The target is a DUF6916 domain-containing protein from Rhodobacterales.

Target sequence: MPDPTNLTAEDFGPLEGDTVTVEADGIEIEATLLEIKTGGSALREGGGFALLFQGPAEPGLAQATYQVSHAAIGTQHLFLVPVAKTEEGYQYEAIFT

Starting minibinder sequence: SEEEFFKEYFTEEFMREVFRYADEKNNGKYSEEIEEYKREYRELKESGEENYEELLELVRRILREYGN

The predicted pose of the binder on its target:
Amino acid sequence: MPDPTNLTAEDFGPLEGDTVTVEADGIEIEATLLEIKTGGSALREGGGFALLFQGPAEPGLAQATYQVSHAAIGTQHLFLVPVAKTEEGYQYEAIFT
Amino acid sequence: SEEEFFKEYFTEEFMREVFRYADEKNNGKYSEEIEEYKREYRELKESGEENYEELLELVRRILREYGN
């Protein structure tokens, strides 16, 4: 069994302001990593963190696990929650614990 | 509006999926912590008020224990 990738907030640092691909069930959007919120108690090496992504105005994505891809992190399966809608589109959080 | 977003997205189905995800992360076992979160959700829903900020924070608290 291959070892799982153990991501930290630092691994996402280079992606801040850059885009990722978010995909599930034939739906694909691009989202921009707006913010990395660090801190909190967690079992994860390096501490817990959350990512805030800016997606497009359409389509809006429901909460679910999506494939999130970028060259720096490969393809990761992340549970995303829509947390806001702005004029630019929906925003999503991924919380790492 | 913010209210319209929450009414459209933070539905009972939304919360069921969050709890299903937490149960799955907990290997399909029930826990006292998950049951307490479900009780908090029911109390928010039963208050009859639009408690969307509290509901979002509840989701964040759940995912800080059972997230990625």

All structures and binding outcomes described here are computed predictions, not measurements.

## Variant 1

What follows from Phe14Met/Glu65Arg, in the binder's second and fourth helices?

The variant ranks better than the starting design and becomes the template, the design that receives further edits. Phe14 contacts target Gln63 and Val81, whereas the more flexible Met14 lies against Ala62 and Gln63. A backbone hydrogen bond to target Gln63 shifts from binder position 14 to Tyr9, which also gains target Leu61. Position 65 only grazes target Thr97 either way. Repacking around the methionine may help, but neither edit is tested alone.

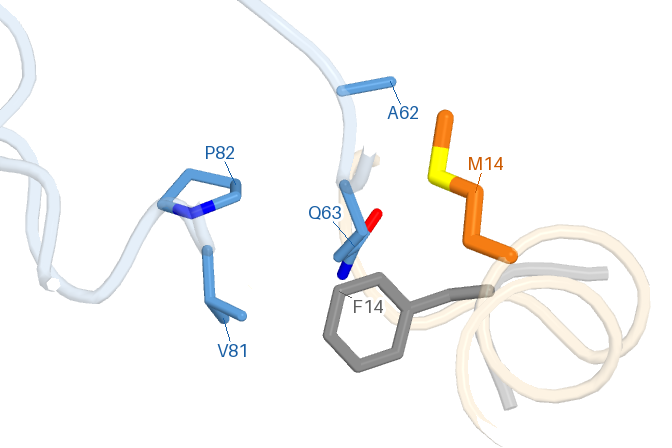
Phe14Met, with the old side chain in gray, the new one in orange, and target Ala62, Gln63, Val81 and Pro82 in blue. These views use one predicted model apiece and draw its polar contacts as dashes; a bond that most other predictions lack is treated as absent in the text.

## Variant 2

How does Tyr9Phe/Asn68Ile, in the first helix and at the binder's C-terminus, fare?

It ranks far worse, and the binder cannot be placed reliably. In the template, Tyr9 nestles among target Gly60, Leu61, Ala62, Pro82 and Tyr90, while Asn68 hydrogen-bonds to the backbone of target Phe79 and Ile95. Phenylalanine lacks the hydroxyl and isoleucine lacks the amide, so lost polar groups are a plausible cause.

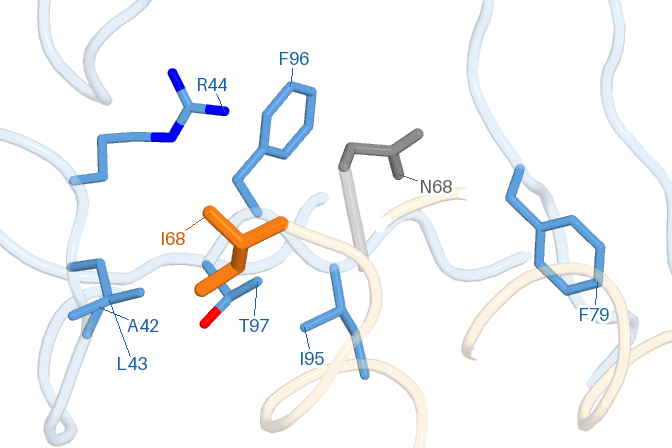
Asn68Ile, overlaid on the template's pose, with target Ala42, Leu43, Arg44, Phe79, Ile95, Phe96 and Thr97.

## Variant 3

Does Tyr21Glu/Arg65Ser, in the second and fourth helices, help or hurt?

The pair is predicted to destabilize the complex. Glu21 still meets target Phe79, but a carboxylate is probably a poorer partner for that ring than tyrosine is. Binder Val18 also loses target Gln63. Ser65, like the arginine, only brushes target Thr97.

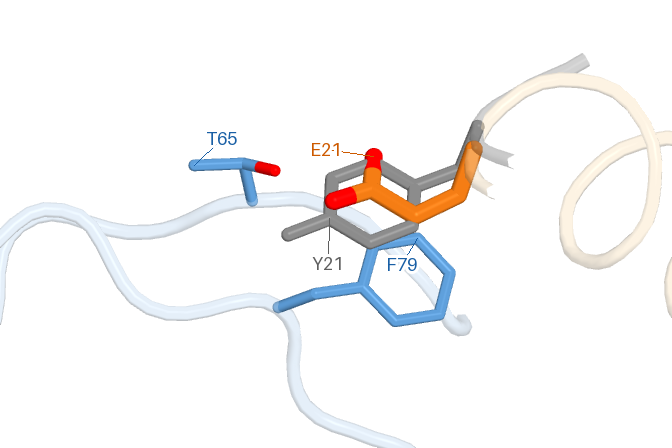
Tyr21Glu beside target Thr65 and Phe79.

## Variant 4

What is the effect of Glu2Arg/Asn27Gly, in the first helix and a loop?

This variant ranks far better and becomes the template. Glu2 has no lasting contact, but Arg2 hydrogen-bonds to the backbone of target Val83, a strand residue. Arginine's length and donor groups suit such a bond. Position 27 makes no steady contact before or after, though glycine might ease the loop's turn, so the credit cannot be divided.

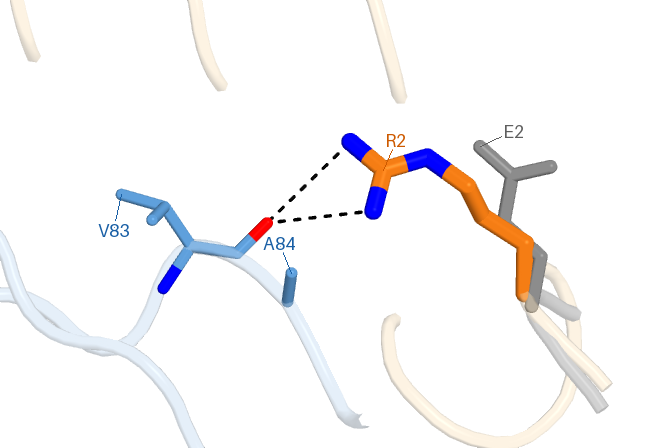
Glu2Arg with target Val83 and Ala84.

## Variant 5

Where does Tyr21Thr/Asn68Gln, in the second helix and at the C-terminus, rank?

It ranks far worse than the template, with no dependable binding geometry. Threonine offers much less surface than the Tyr21 ring that rests on target Phe79. Glutamine keeps the amide of Asn68, but its extra carbon may misalign the hydrogen bonds to the target backbone.

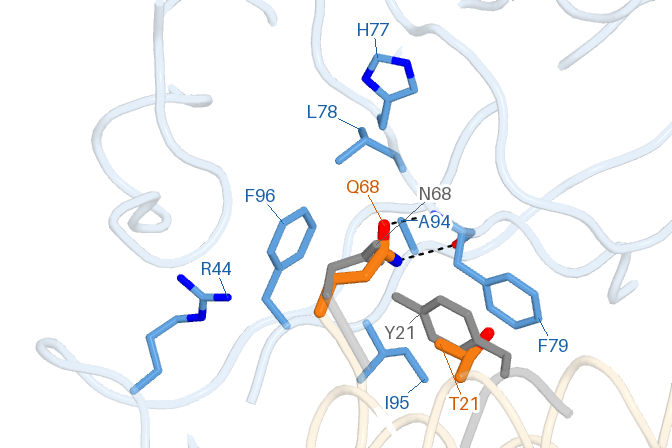
Asn68Gln and Tyr21Thr with target Arg44, His77, Leu78, Phe79, Ala94, Ile95 and Phe96.

## Variant 6

What happens with Tyr9Val/Tyr21Val, in the first two helices?

The edits are predicted to destabilize the complex greatly. Val9 keeps only target Pro82, giving up Gly60, Leu61 and Tyr90, along with the hydrogen bonds to Gln63 and Tyr90. Val21 still touches target Phe79. Valine seems too short to replace these rings, and a new hydrogen bond from binder Glu8 to target Tyr90 does not make up the loss.

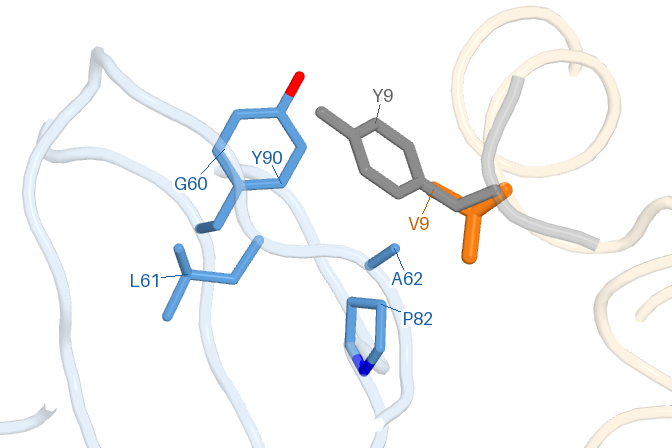
Tyr9Val with target Gly60, Leu61, Ala62, Pro82 and Tyr90.

## Variant 7

How does the complex respond to Arg2Lys/Phe5Tyr, both in the first helix?

A large destabilization is predicted. Lys2 keeps the positive charge but loses the bond to the backbone of target Val83. Phe5 covers target Pro82, Val83, Ala84 and Tyr90, whereas Tyr5 meets only Lys85 and Tyr90, perhaps because its hydroxyl fits poorly on the nonpolar patch. Binder Tyr9 also loses its backbone bond to target Gln63.

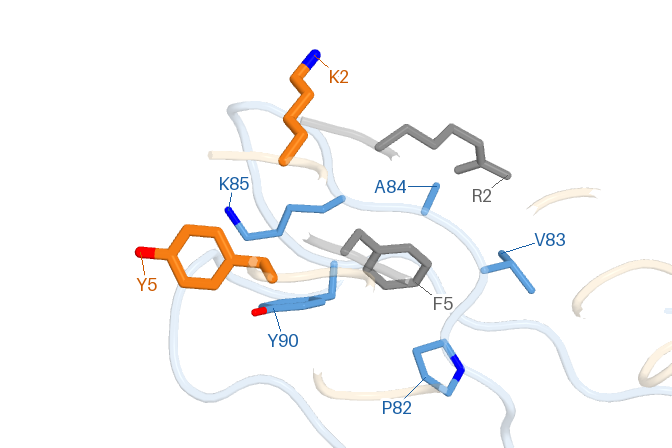
Phe5Tyr and Arg2Lys with target Pro82, Val83, Ala84, Lys85 and Tyr90.

## Variant 8

What does Glu17Gln/Tyr21Met, within the second helix, do?

It ranks far worse. In the template, both Glu17 and Tyr21 lean against target Phe79. Gln17 leaves that ring and only skims target Gln63, while Met21 keeps the contact without an aromatic face. Binder Val18 loses target Gln63 too. Poorer coverage by this helix may explain the drop.

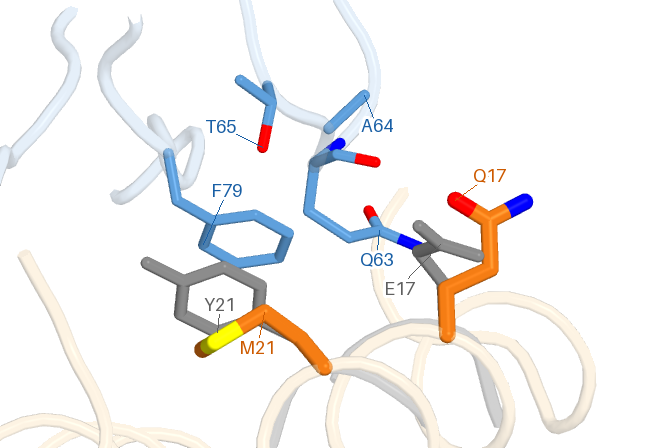
Tyr21Met and Glu17Gln with target Gln63, Ala64, Thr65 and Phe79.

## Variant 9

How does Tyr21Arg/Leu56Val, in the second and fourth helices, compare with the template?

The variant ranks far worse, and its position on the target is uncertain. Arginine puts a charge where Tyr21 meets target Phe79, and valine shortens the side chain that reaches target Val83. Either could spoil nonpolar packing.

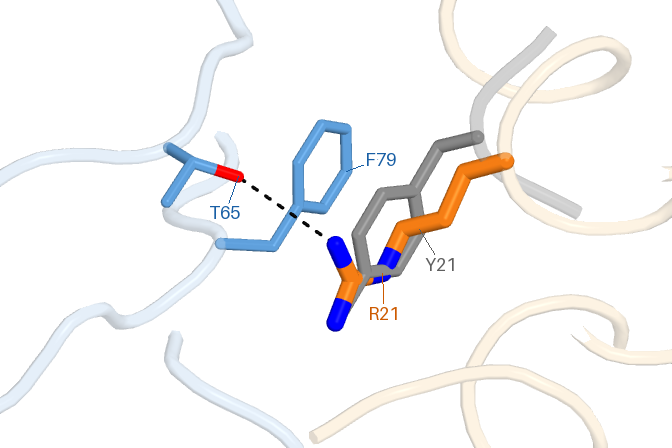
Tyr21Arg near target Thr65 and Phe79.

## Variant 10

What comes of Phe5Trp/Glu17Tyr, in the first and second helices?

Together they are predicted to destabilize the complex sharply. Trp5 keeps target Pro82, Val83 and Ala84 but trades Tyr90 for Lys85. Tyr17 loses target Phe79 and hardly reaches Gln63. Binder Arg2 also loses its bond to target Val83, suggesting that the added bulk unsettles the first helix.

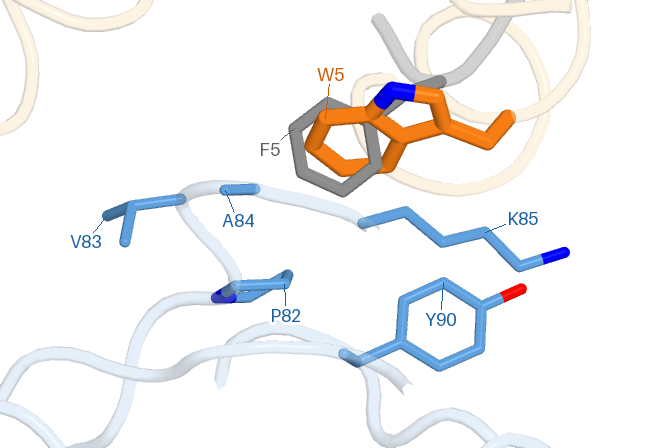
Phe5Trp with target Pro82, Val83, Ala84, Lys85 and Tyr90.

## Variant 11

Does Leu56Tyr/Arg64Lys, within the fourth helix, raise or lower the ranking?

It ranks far worse, with no trustworthy placement from which to read new contacts. Tyrosine may be too bulky where Leu56 meets target Val83. Arg64 makes a backbone hydrogen bond to target Thr97, which does not by itself explain a preference over lysine.

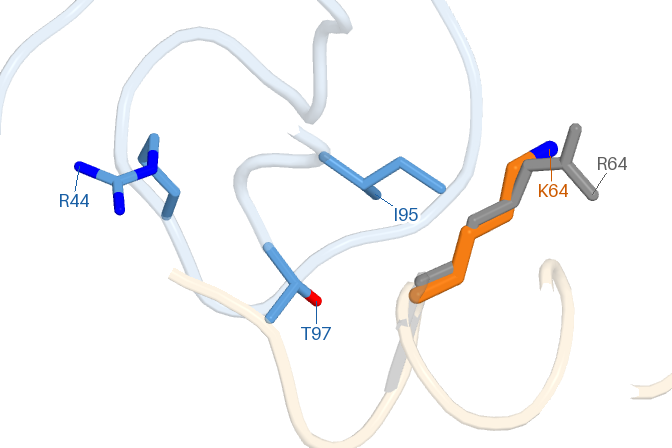
Arg64Lys with target Arg44, Ile95 and Thr97.

## Variant 12

What is predicted for Tyr9Trp/Asn68Ile, in the first helix and at the C-terminus?

The pair ranks far worse and leaves the binding mode unresolved. Tryptophan may crowd the site that Tyr9 fills beside target Pro82 and Tyr90, and isoleucine cannot make the side-chain hydrogen bonds of Asn68. Variant 2 shares Asn68Ile and the outcome, which casts suspicion on that edit without isolating it.

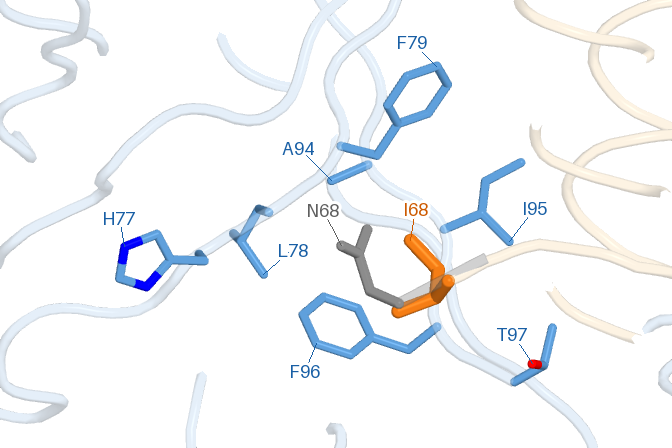
Asn68Ile with target His77, Leu78, Phe79, Ala94, Ile95, Phe96 and Thr97.

## Variant 13

How does Arg2Lys/Tyr21Phe, in the first two helices, turn out?

It ranks worse. Lys2 again loses the hydrogen bond to target Val83, while Phe21 preserves the ring contact with target Phe79. The missing bond is a likely cost, although removing the hydroxyl may also matter.

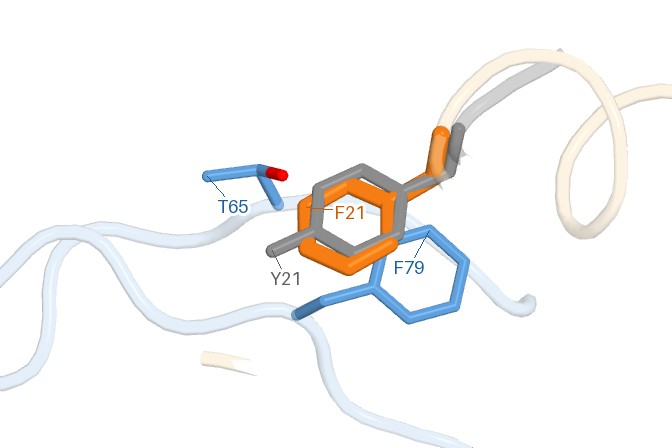
Tyr21Phe beside target Thr65 and Phe79.

## Variant 14

What results from Tyr21Phe/Leu56Met, in the second and fourth helices?

These edits are predicted to destabilize the complex strongly. Phe21 still meets target Phe79 and Met56 still meets target Val83, so the local contacts do not explain it. Elsewhere, hydrogen bonds vanish between binder Arg2 and target Val83, and between binder Tyr9 and target Tyr90, possibly because the first helix shifts.

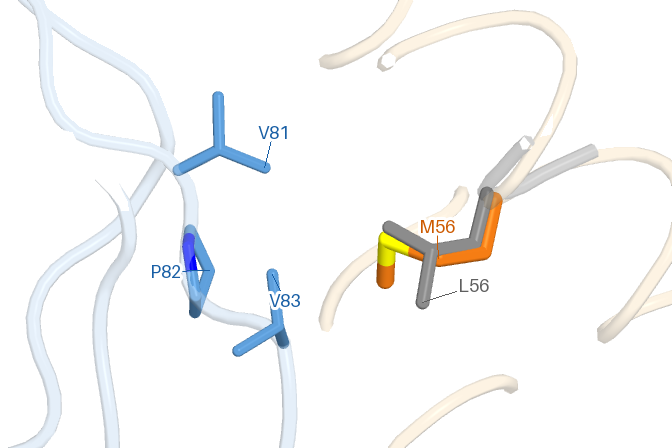
Leu56Met with target Val81, Pro82 and Val83.

## Variant 15

Where does Glu8Lys/Tyr9Asn, at neighboring positions in the first helix, leave the design?

It ranks worse than the template. Lys8 loses the glutamate's faint contact with target Tyr90. Asn9 keeps target Pro82 and the backbone bond to Gln63, but no longer reaches Gly60, Leu61 or Tyr90. A small amide probably cannot span this site as tyrosine does.

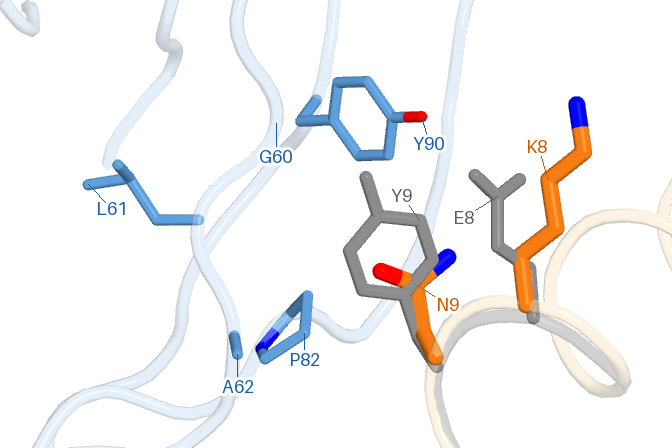
Tyr9Asn and Glu8Lys with target Gly60, Leu61, Ala62, Pro82 and Tyr90.

## Variant 16

What does Arg60Leu/Asn68Lys, in the fourth helix and at the C-terminus, bring?

The variant ranks far worse, and no reliable arrangement emerges. Arg60 lies against target Ile95 and forms a salt bridge with target Glu93, despite the like charge of target Lys37 nearby. Leucine would remove attraction and repulsion alike. Lysine is unlikely to reproduce the Asn68 bonds to the target backbone, so either edit could be responsible.

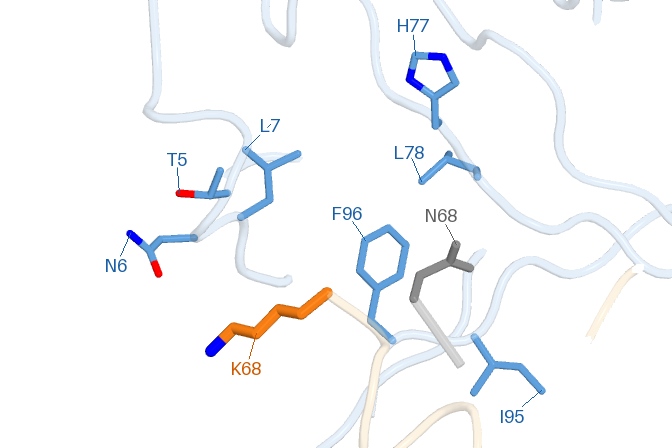
Asn68Lys with target Thr5, Asn6, Leu7, His77, Leu78, Ile95 and Phe96.

## What the predictions favor

The best design is variant 4, which carries Glu2Arg/Phe14Met/Asn27Gly/Glu65Arg. It ranks far better than the start, and its interface is predicted with confidence.

Final sequence: SREEFFKEYFTEEMMREVFRYADEKNGGKYSEEIEEYKREYRELKESGEENYEELLELVRRILRRYGN

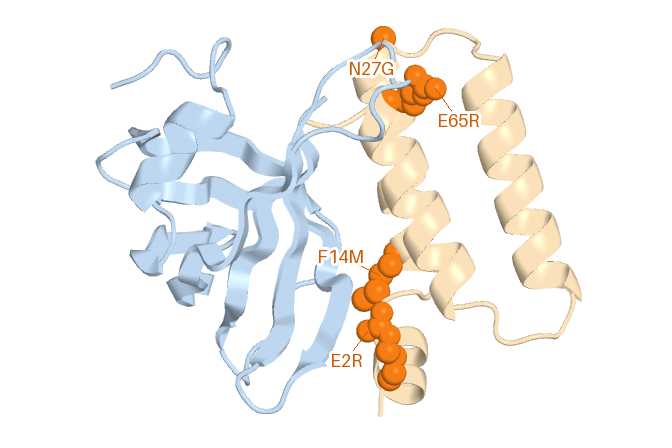
The final complex, with the target in pale blue, the binder in pale orange, and side chains that differ from the start as orange spheres.

Because the edits come in pairs, preferences at single positions are inferences. In the binder's first helix, the predictions favor Arg2 for bonding to the backbone of target Val83, Phe5 for covering target Pro82 to Ala84, and Tyr9 for spanning from target Gly60 and Leu61 to Tyr90. In the second helix, they favor Met14 against target Ala62, with Glu17, Val18 and the aromatic Tyr21 gathered around target Phe79.

In the fourth helix, the aliphatic Leu56, Val59 and Leu63 cover target Val83, Val81, Phe79 and Ile95, while binder Arg60 pairs with target Glu93 and binder Arg64 bonds to target Thr97. At the C-terminus, the short amide of Asn68 suits the target backbone, and every variant that replaces it ranks far worse.

The predictions argue against shrinking or enlarging the interface rings, placing a charge at binder position 21, or trusting a swap because it looks conservative. Variants with lysine for Arg2, tyrosine for Phe5, methionine for Leu56 or glutamine for Asn68 all rank below the template.